Scientist: The site on this target is a hard one to please. It is a helical surface where greasy side chains sit among lysines and arginines, with acidic residues close by. A binder has to cover the greasy part without leaving charges unpaired or facing their own kind. The target is a DUF2203 domain-containing protein from Planctomycetota, and its sequence is: MGSEKDASDSQSAEKQFTVDSANKTLPLVRAIVRDIVELYRDVSERKSRLEGLRKRRGKSSQSQDDPYREEVEQIQQDLDKDVAKLQGFVDELNDIGIELKDPAVGLVDFPTQMDGKTAFLCWQLGETEVQFWHTVEAGYANKEPLTTRPTDHAV
The binder is a 92-residue miniprotein, and its starting sequence is: QKKKLSFKEKIKLAKEYFIEKAEKYFDKKESSSSSSKSKKEKEKEKQEFIKWGLLFLERRVKRNRKEFEKLESEEDIEKLADEVFDEYMENQ

In silico complex, binder last:
């Protein structure tokens, strides 16, 4: 708590982004988010299949004599490992101050300030650069393009 | 005489090669540039590039730790760092 001033400039302690600083993270962020989207889809599909398998097999899948019990348990263990791996990817984003908003499409928010108020720059997997922002109150559904503000830098 | 490098030594070496490649990239970019950016702005841009690039490298190594640990020569580690740098550039 007491060394905050010394280290704040060399650390992402503020966890606040400008358009420029957010865009500079995108090579890393794309890689993380791509992995999130891919693993999320895979885990979701395998969870659905496993749930369906358990329902169709009924009580026999719970029996110690069920020949498929070990296979189902192994599938569940593999899923648990992948869920933990997915959380690890989400933690990577959180560690650099970025919030995952939708793992299915790879939507993230970068905390920022607009006119002295908390806001978010938002980016979705597939977009070349950060192009939108929204207030806490308005949310992503009411995002606004950055081109309506004088935040662009000369080339 | 080959020495067996620890995981920590291997990743340190990979990072050093990555930084070296980044420095060469920015040196080449400066020689072909007519930019009006100050030296301070150019240095900040380079350091931010390296900061996120090193995390990208750490991430690649962590996800492929078993394959990374099989690398035993500095040449192989430099080759990996070059591959990671190229991937990083493709994501720019």
């Amino acid at each position: 708590m007491g060394s905050e001033k010394d280290a704040s400039d060399s650390q992402s302690a503020e966890k606040q982004f400008t358009v420029d600083s957010a865009n500079k993270t995108l090579p890393l962020v794309r890689a993380i988010v791509r992995d999130i989207v891919e693993l999320y889809r895979d885990v979701s599909e395998r969870k659905s299949r496993l749930e369906g398998l358990r329902k169709r097999r009924g009580k026999s899948s719970q029996s110690q004599d069920d020949p498929y019990r070990e296979e189902v348990e192994q599938i569940q263990q593999d899923l648990d490992k992948d869920v933990a791996k997915l959380q690890g990817f989400v933690d990577e984003l959180n560690d650099i101050g970025i919030e995952l908003k939708d793992p299915a499409v790879g939507l993230v928010d970068f905390p920022t300030q607009m006119d002295g108020k908390t806001a978010f720059l938002c980016w979705q997997l597939g977009e070349t650069e950060v192009q939108f922002w929204h207030t806490v109150e308005a949310g992503y559904a009411n995002k606004e393009p950055l081109t309506t503000r004088p935040t662009d830098h000369a080339v | 005489q080959k020495k067996k490098l620890s995981f920590k030594e291997k990743i340190k070496l990979a990072k050093e090669y990555f930084i070296e490649k980044a420095e060469k990239y920015f040196d080449k970019k400066e020689s072909s540039s007519s930019s009006s950016k100050s030296k301070k702005e150019k240095e900040k841009e380079k350091q931010e590039f390296i900061k996120w690039g090193l995390l990208f490298l750490e991430r690649r190594v962590k996800r492929n730790r078993k394959e990374f640990e099989k690398l035993e020569s500095e040449e192989d580690i430099e080759k990996l760092a070059d591959e990671v740098f190229d991937e990083y550039m493709e994501n720019q």

Colleague: Everything we say about structure and binding here is computed, not measured. In the starting model, the binder's helix 2 does most of the work. Its Trp52, Leu55 and Phe56 cover the target's Leu28 and its neighbors, while Arg59 and Arg63 pair with target acids. Helix 4 adds Tyr88 and Asn91 near the target's Pro27 and Arg30.

Scientist: Take Trp52 first, in the middle of helix 2. Would you keep the W52Q variant or drop it?

Colleague: Drop it; predicted binding suffers. Trp52 lies against the target's Lys24, Thr25, Leu28 and Ile96. Gln52 still touches Lys24 and Thr25 but loses Leu28 and Ile96. My inference is that a smaller, polar side chain is a poor substitute for a large aromatic one beside those greasy residues. The starting design remains the working design.

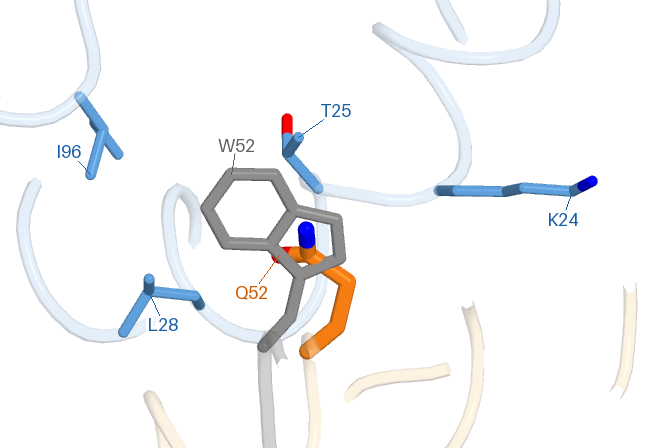
Close-up of W52Q, with the old side chain in gray, the new one in orange and target residues Lys24, Thr25, Leu28 and Ile96 in blue. Throughout, dashed lines are the polar contacts of just the one model drawn; the text follows the consensus of the predictions, so the two can differ.

Scientist: One turn earlier on the same helix is Glu48. After E48F, how well does this binder bind?

Colleague: Probably about as well as before, according to the predictions. Glu48 forms a salt bridge with the target's Lys24 but also sits near Asp20, which carries the same charge. Phe48 gives up both and rests on Ser21 and Lys24 instead. Perhaps the new packing makes up for the lost ion pair. The mutation is not carried forward.

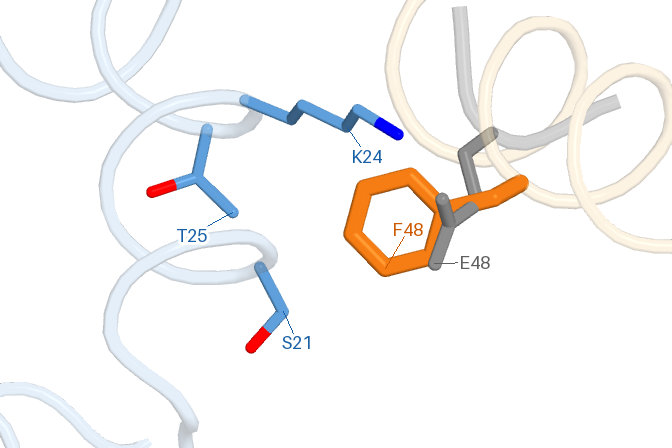
Close-up of E48F with target residues Ser21, Lys24 and Thr25.

Scientist: Now helix 4, where Asn91 faces the target's arginines. Does N91E weaken or strengthen the binder's grip on the target?

Colleague: It strengthens it, the model predicts. Asn91 packs against Pro27, hydrogen-bonds to Arg30 through its backbone and also hydrogen-bonds to Arg34. Glu91 keeps the first two contacts and swaps the third for a salt bridge with Arg30. A negative charge suits this basic patch, which may be part of the reason, though the binder's Phe56 also gains contact with Pro27. N91E joins the working design.

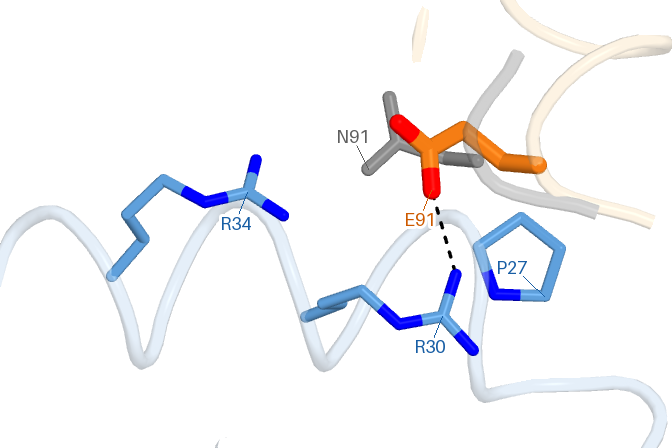
Close-up of N91E with target residues Pro27, Arg30 and Arg34.

Scientist: With Glu91 in place, back to Trp52. Methionine is greasy but has no ring. Is W52M an upgrade?

Colleague: No, a predicted downgrade. Met52 keeps only a marginal contact with Leu28, where Trp52 reaches Lys24, Thr25, Leu28 and Ile96. So being hydrophobic is not enough here; the inference is that the breadth of the aromatic side chain matters too. Trp52 stays.

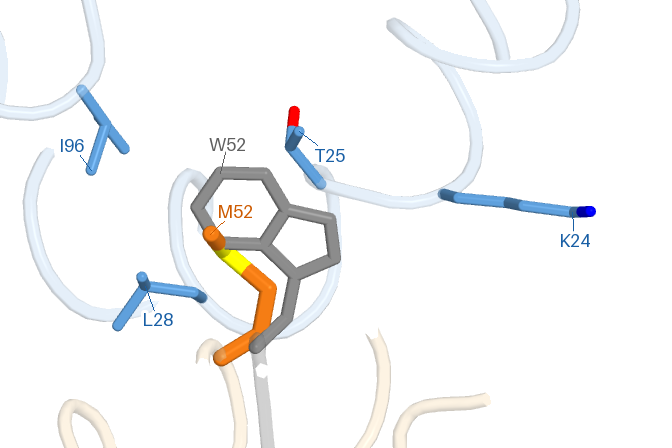
Close-up of W52M with target residues Lys24, Thr25, Leu28 and Ile96.

Scientist: Glu45 is further back along helix 2, toward the edge of the site. Would you keep the E45Q variant or drop it?

Colleague: Either way; predicted binding doesn't shift. Glu45 makes only a faint contact with the target's Lys24, and Gln45 makes no lasting one. Removing a charge that does so little at the interface plausibly costs little. The working design keeps Glu45.

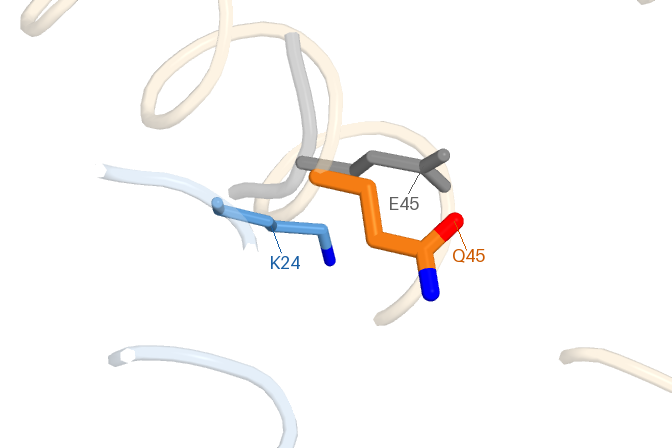
Close-up of E45Q with target residue Lys24.

Scientist: Return to position 91, now a glutamate. After E91Y, how well does this binder bind?

Colleague: Probably about as well as before, by the model's estimate. Tyr91 loses both the salt bridge and the backbone hydrogen bond to Arg30, but it packs against Arg30 as well as Pro27. An aromatic ring can lie well against an arginine, which may offset the loss. Elsewhere, the binder's Arg63 now contacts Phe89 but comes close to Lys85, a like charge. Glu91 is retained.

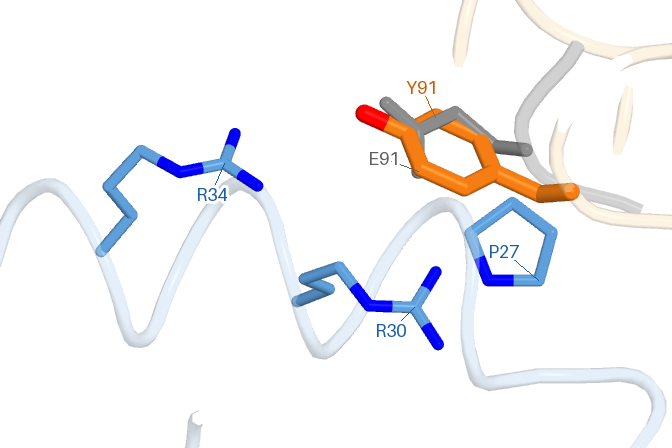
Close-up of E91Y with target residues Pro27, Arg30 and Arg34.

Scientist: And if the charge at that position is reversed? Does E91R weaken or strengthen the grip?

Colleague: It weakens it, in the predictions. Arg91 still packs against Pro27, but both links to Arg30 disappear and the new side chain sits near Arg34. Positive charge facing positive charge is the likely problem. The mutation is dropped, so Glu91 stays.

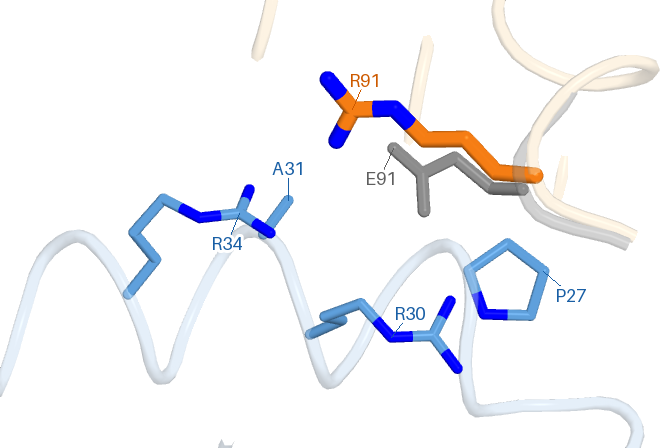
Close-up of E91R with target residues Pro27, Arg30, Ala31 and Arg34.

Scientist: Next is Arg59 on helix 2, which faces the target's acidic residues. Is R59H an upgrade?

Colleague: Yes, a predicted upgrade. Arg59 packs against Ile32 and Glu92 and forms salt bridges with Asp35 and Glu92. His59 hydrogen-bonds to those same two acids and packs against Ile32, Asp35, Phe89 and Glu92. A compact ring that is both aromatic and polar plausibly suits this mixed pocket.

The surroundings change too: Lys62 gains a salt bridge with Glu92, and Arg63 gains a backbone hydrogen bond to Lys85. The benefit may not come from His59 alone. R59H joins N91E in the working design.

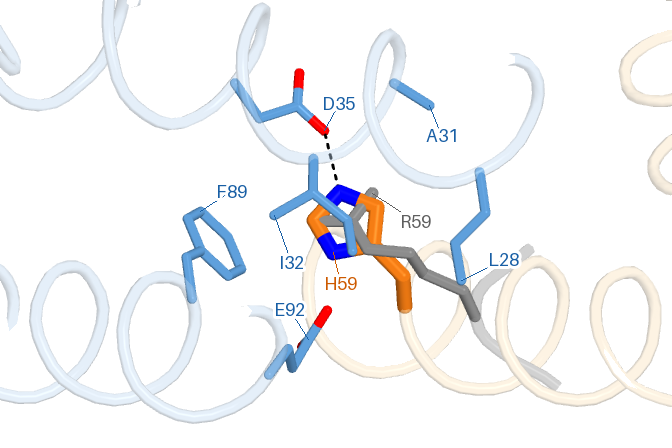
Close-up of R59H with target residues Leu28, Ala31, Ile32, Asp35, Phe89 and Glu92.

Scientist: One turn further on is Arg63, paired with the target's Asp35. Would you keep the R63K variant or drop it?

Colleague: Either way; the predicted binding holds steady. Lys63 reproduces every contact of Arg63: packing and a salt bridge with Asp35, plus the backbone hydrogen bond to Lys85. Both side chains are long and positively charged, so either can apparently do the job. Arg63 remains.

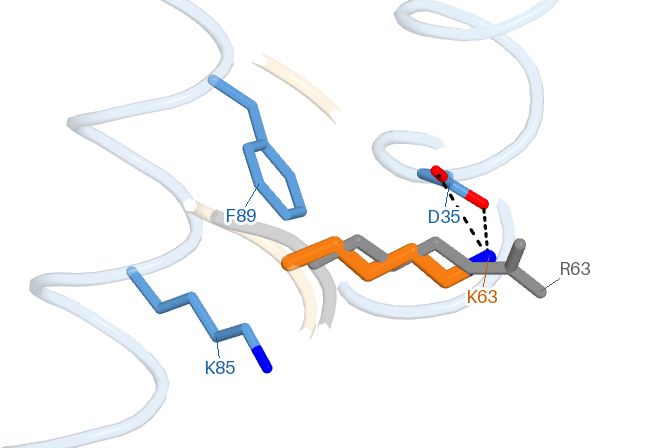
Close-up of R63K with target residues Asp35, Lys85 and Phe89.

Scientist: Position 59 now holds a histidine. After H59D, how well does this binder bind?

Colleague: Probably far less well than before, the predictions say. Asp59 loses the hydrogen bonds to Asp35 and Glu92, along with the packing on Ile32 and Phe89. It touches Leu28 instead and sits near Glu92. An acid placed among acids is the likely fault.

Neighbors suffer as well: Leu55 loses Leu28, and Lys62 loses its salt bridge with Glu92. Arg63 does pick up a salt bridge with Glu92, but that doesn't rescue the variant. His59 stays.

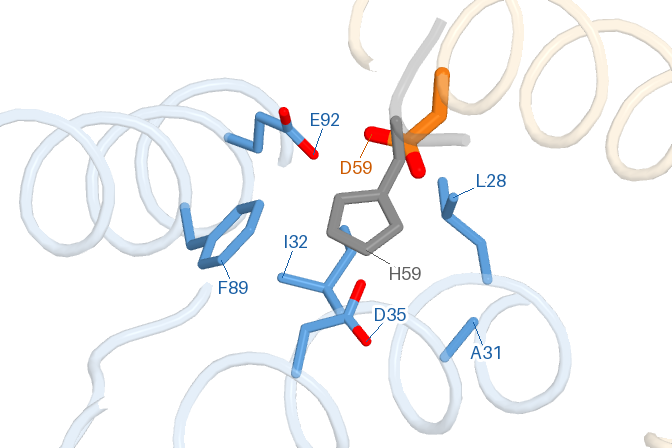
Close-up of H59D with target residues Leu28, Ala31, Ile32, Asp35, Phe89 and Glu92.

Scientist: Position 52 has been tried without a ring. What about a smaller ring: does W52Y weaken or strengthen the grip?

Colleague: Neither; the predicted grip is essentially unchanged. In the working design Trp52 packs against Thr25, Leu28 and Ile96. Tyr52 keeps Thr25 and Leu28 and loses only Ile96. Together with the glutamine and methionine variants, this suggests that an aromatic side chain is what counts here. Trp52 is kept.

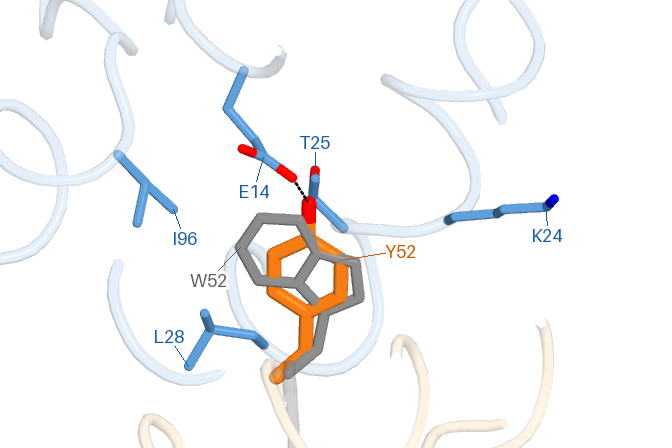
Close-up of W52Y with target residues Glu14, Lys24, Thr25, Leu28 and Ile96.

Scientist: Lys62, also on helix 2, has a salt bridge with the target's Glu92. Is K62L an upgrade?

Colleague: No, more of a sidegrade, as predicted. Leu62 loses the salt bridge but still packs against Phe89 and Glu92, and it adds Gly88. His59 also gains a backbone hydrogen bond to Glu92. Greasy contact may be standing in for charge pairing. The working design keeps Lys62.

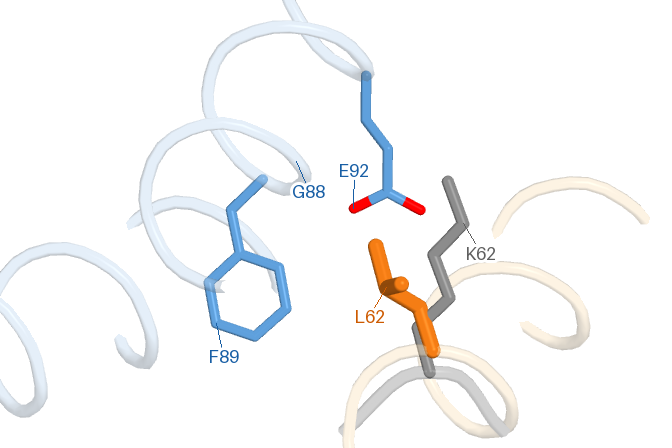
Close-up of K62L with target residues Gly88, Phe89 and Glu92.

Scientist: Leu71 sits in a loop. Would you keep the L71M variant or drop it?

Colleague: Either way; no shift in binding is predicted. Neither Leu71 nor Met71 has a steady contact with the target, so a direct effect is hard to expect. The binder's Arg60 does gain a salt bridge with Asp35, while coming near the like-charged Arg34. The contacts don't tie that change to the mutation. Leu71 stays.

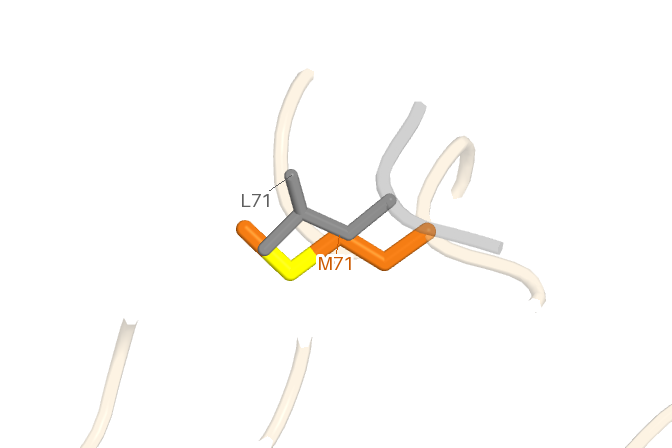
Close-up of L71M, with no target residue near enough to be drawn.

Scientist: Leu55 faces the target's Leu28 from helix 2. After L55I, how well does this binder bind?

Colleague: Probably about as well as before, in the model's view. Ile55 packs against Leu28 just as Leu55 does. The two side chains are similar in size and equally greasy, so the swap is plausibly neutral. Leu55 is retained.

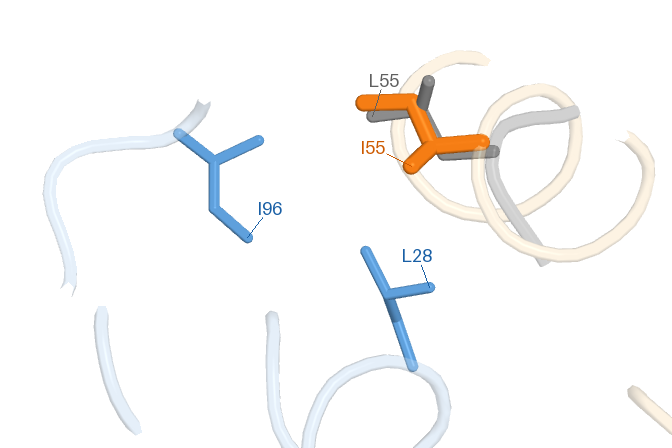
Close-up of L55I with target residues Leu28 and Ile96.

Scientist: Gln92 is the binder's final residue, next to the target's Pro27. Does Q92F weaken or strengthen the grip?

Colleague: Neither; the computed grip barely differs. Phe92 packs against Pro27, as Gln92 does, and reaches no other target residue. The larger aromatic side chain brings no additional partner, which may be why nothing is gained. Gln92 stays.

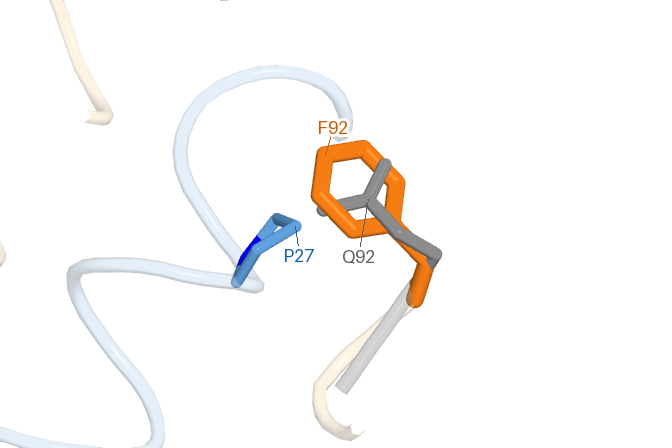
Close-up of Q92F with target residue Pro27.

Scientist: Position 91 once more, this time cut back to a small side chain. Is E91A an upgrade?

Colleague: No, more of a sidegrade in the predictions. Glu91 now has salt bridges with both Arg30 and Arg34, and Ala91 loses them. It keeps the packing on Pro27 and the backbone hydrogen bond to Arg30, and His59 gains contact with Ala31. So the salt bridges don't look essential, and they may not fully explain why N91E helps. Glu91 remains.

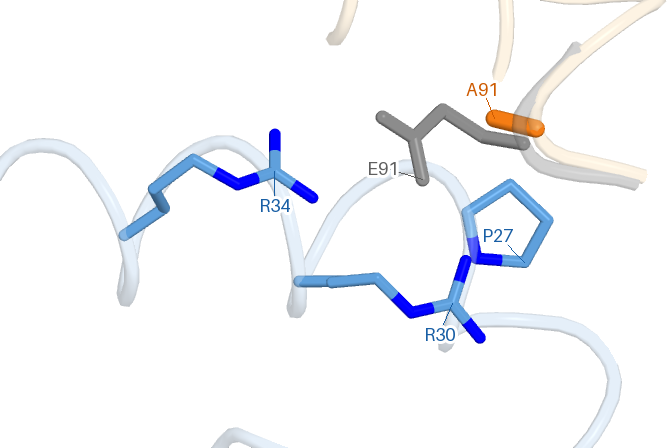
Close-up of E91A with target residues Pro27, Arg30 and Arg34.

Scientist: Where does that leave the working design?

Colleague: It is the starting binder with two mutations, N91E + R59H. It is predicted to bind far better than the start, with a confidently modelled interface. Its sequence is: QKKKLSFKEKIKLAKEYFIEKAEKYFDKKESSSSSSKSKKEKEKEKQEFIKWGLLFLEHRVKRNRKEFEKLESEEDIEKLADEVFDEYMEEQ

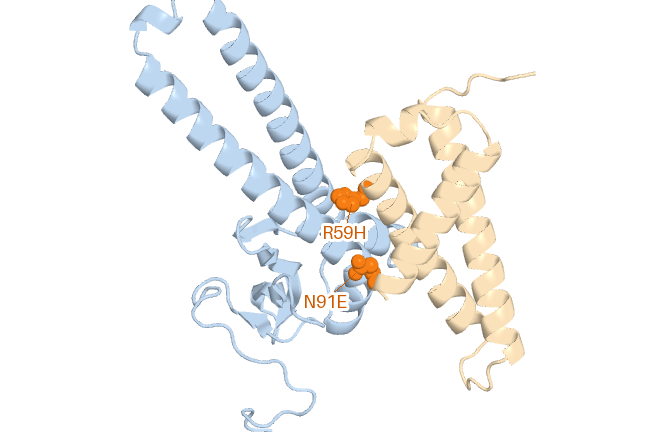
The whole final complex, with the target in pale blue, the binder in pale orange and the side chains that differ from the start as orange spheres.

Scientist: So what does this target want from a binder?

Colleague: The predictions favor a helix with an aromatic residue at position 52, over Thr25 and Leu28. Tryptophan and tyrosine do about equally well there, while glutamine and methionine fall short. Position 55 needs a greasy side chain against Leu28, and leucine or isoleucine will do.

Position 59 is the most sensitive one tested. Histidine is favored over arginine beside Asp35 and Glu92, and aspartate is to be avoided. At 63, a long positive side chain suits Asp35, whether arginine or lysine.

On helix 4, glutamate at 91 is favored over asparagine near Arg30 and Arg34. Tyrosine and alanine match it, so the negative charge isn't clearly required, but a positive one is best avoided.

Positions 45, 48, 62 and 92 tolerate the single changes tried. Phe56 and Tyr88 also touch the target, at Leu28 and Ala31 and at Pro27, but with no variants there, their importance remains open.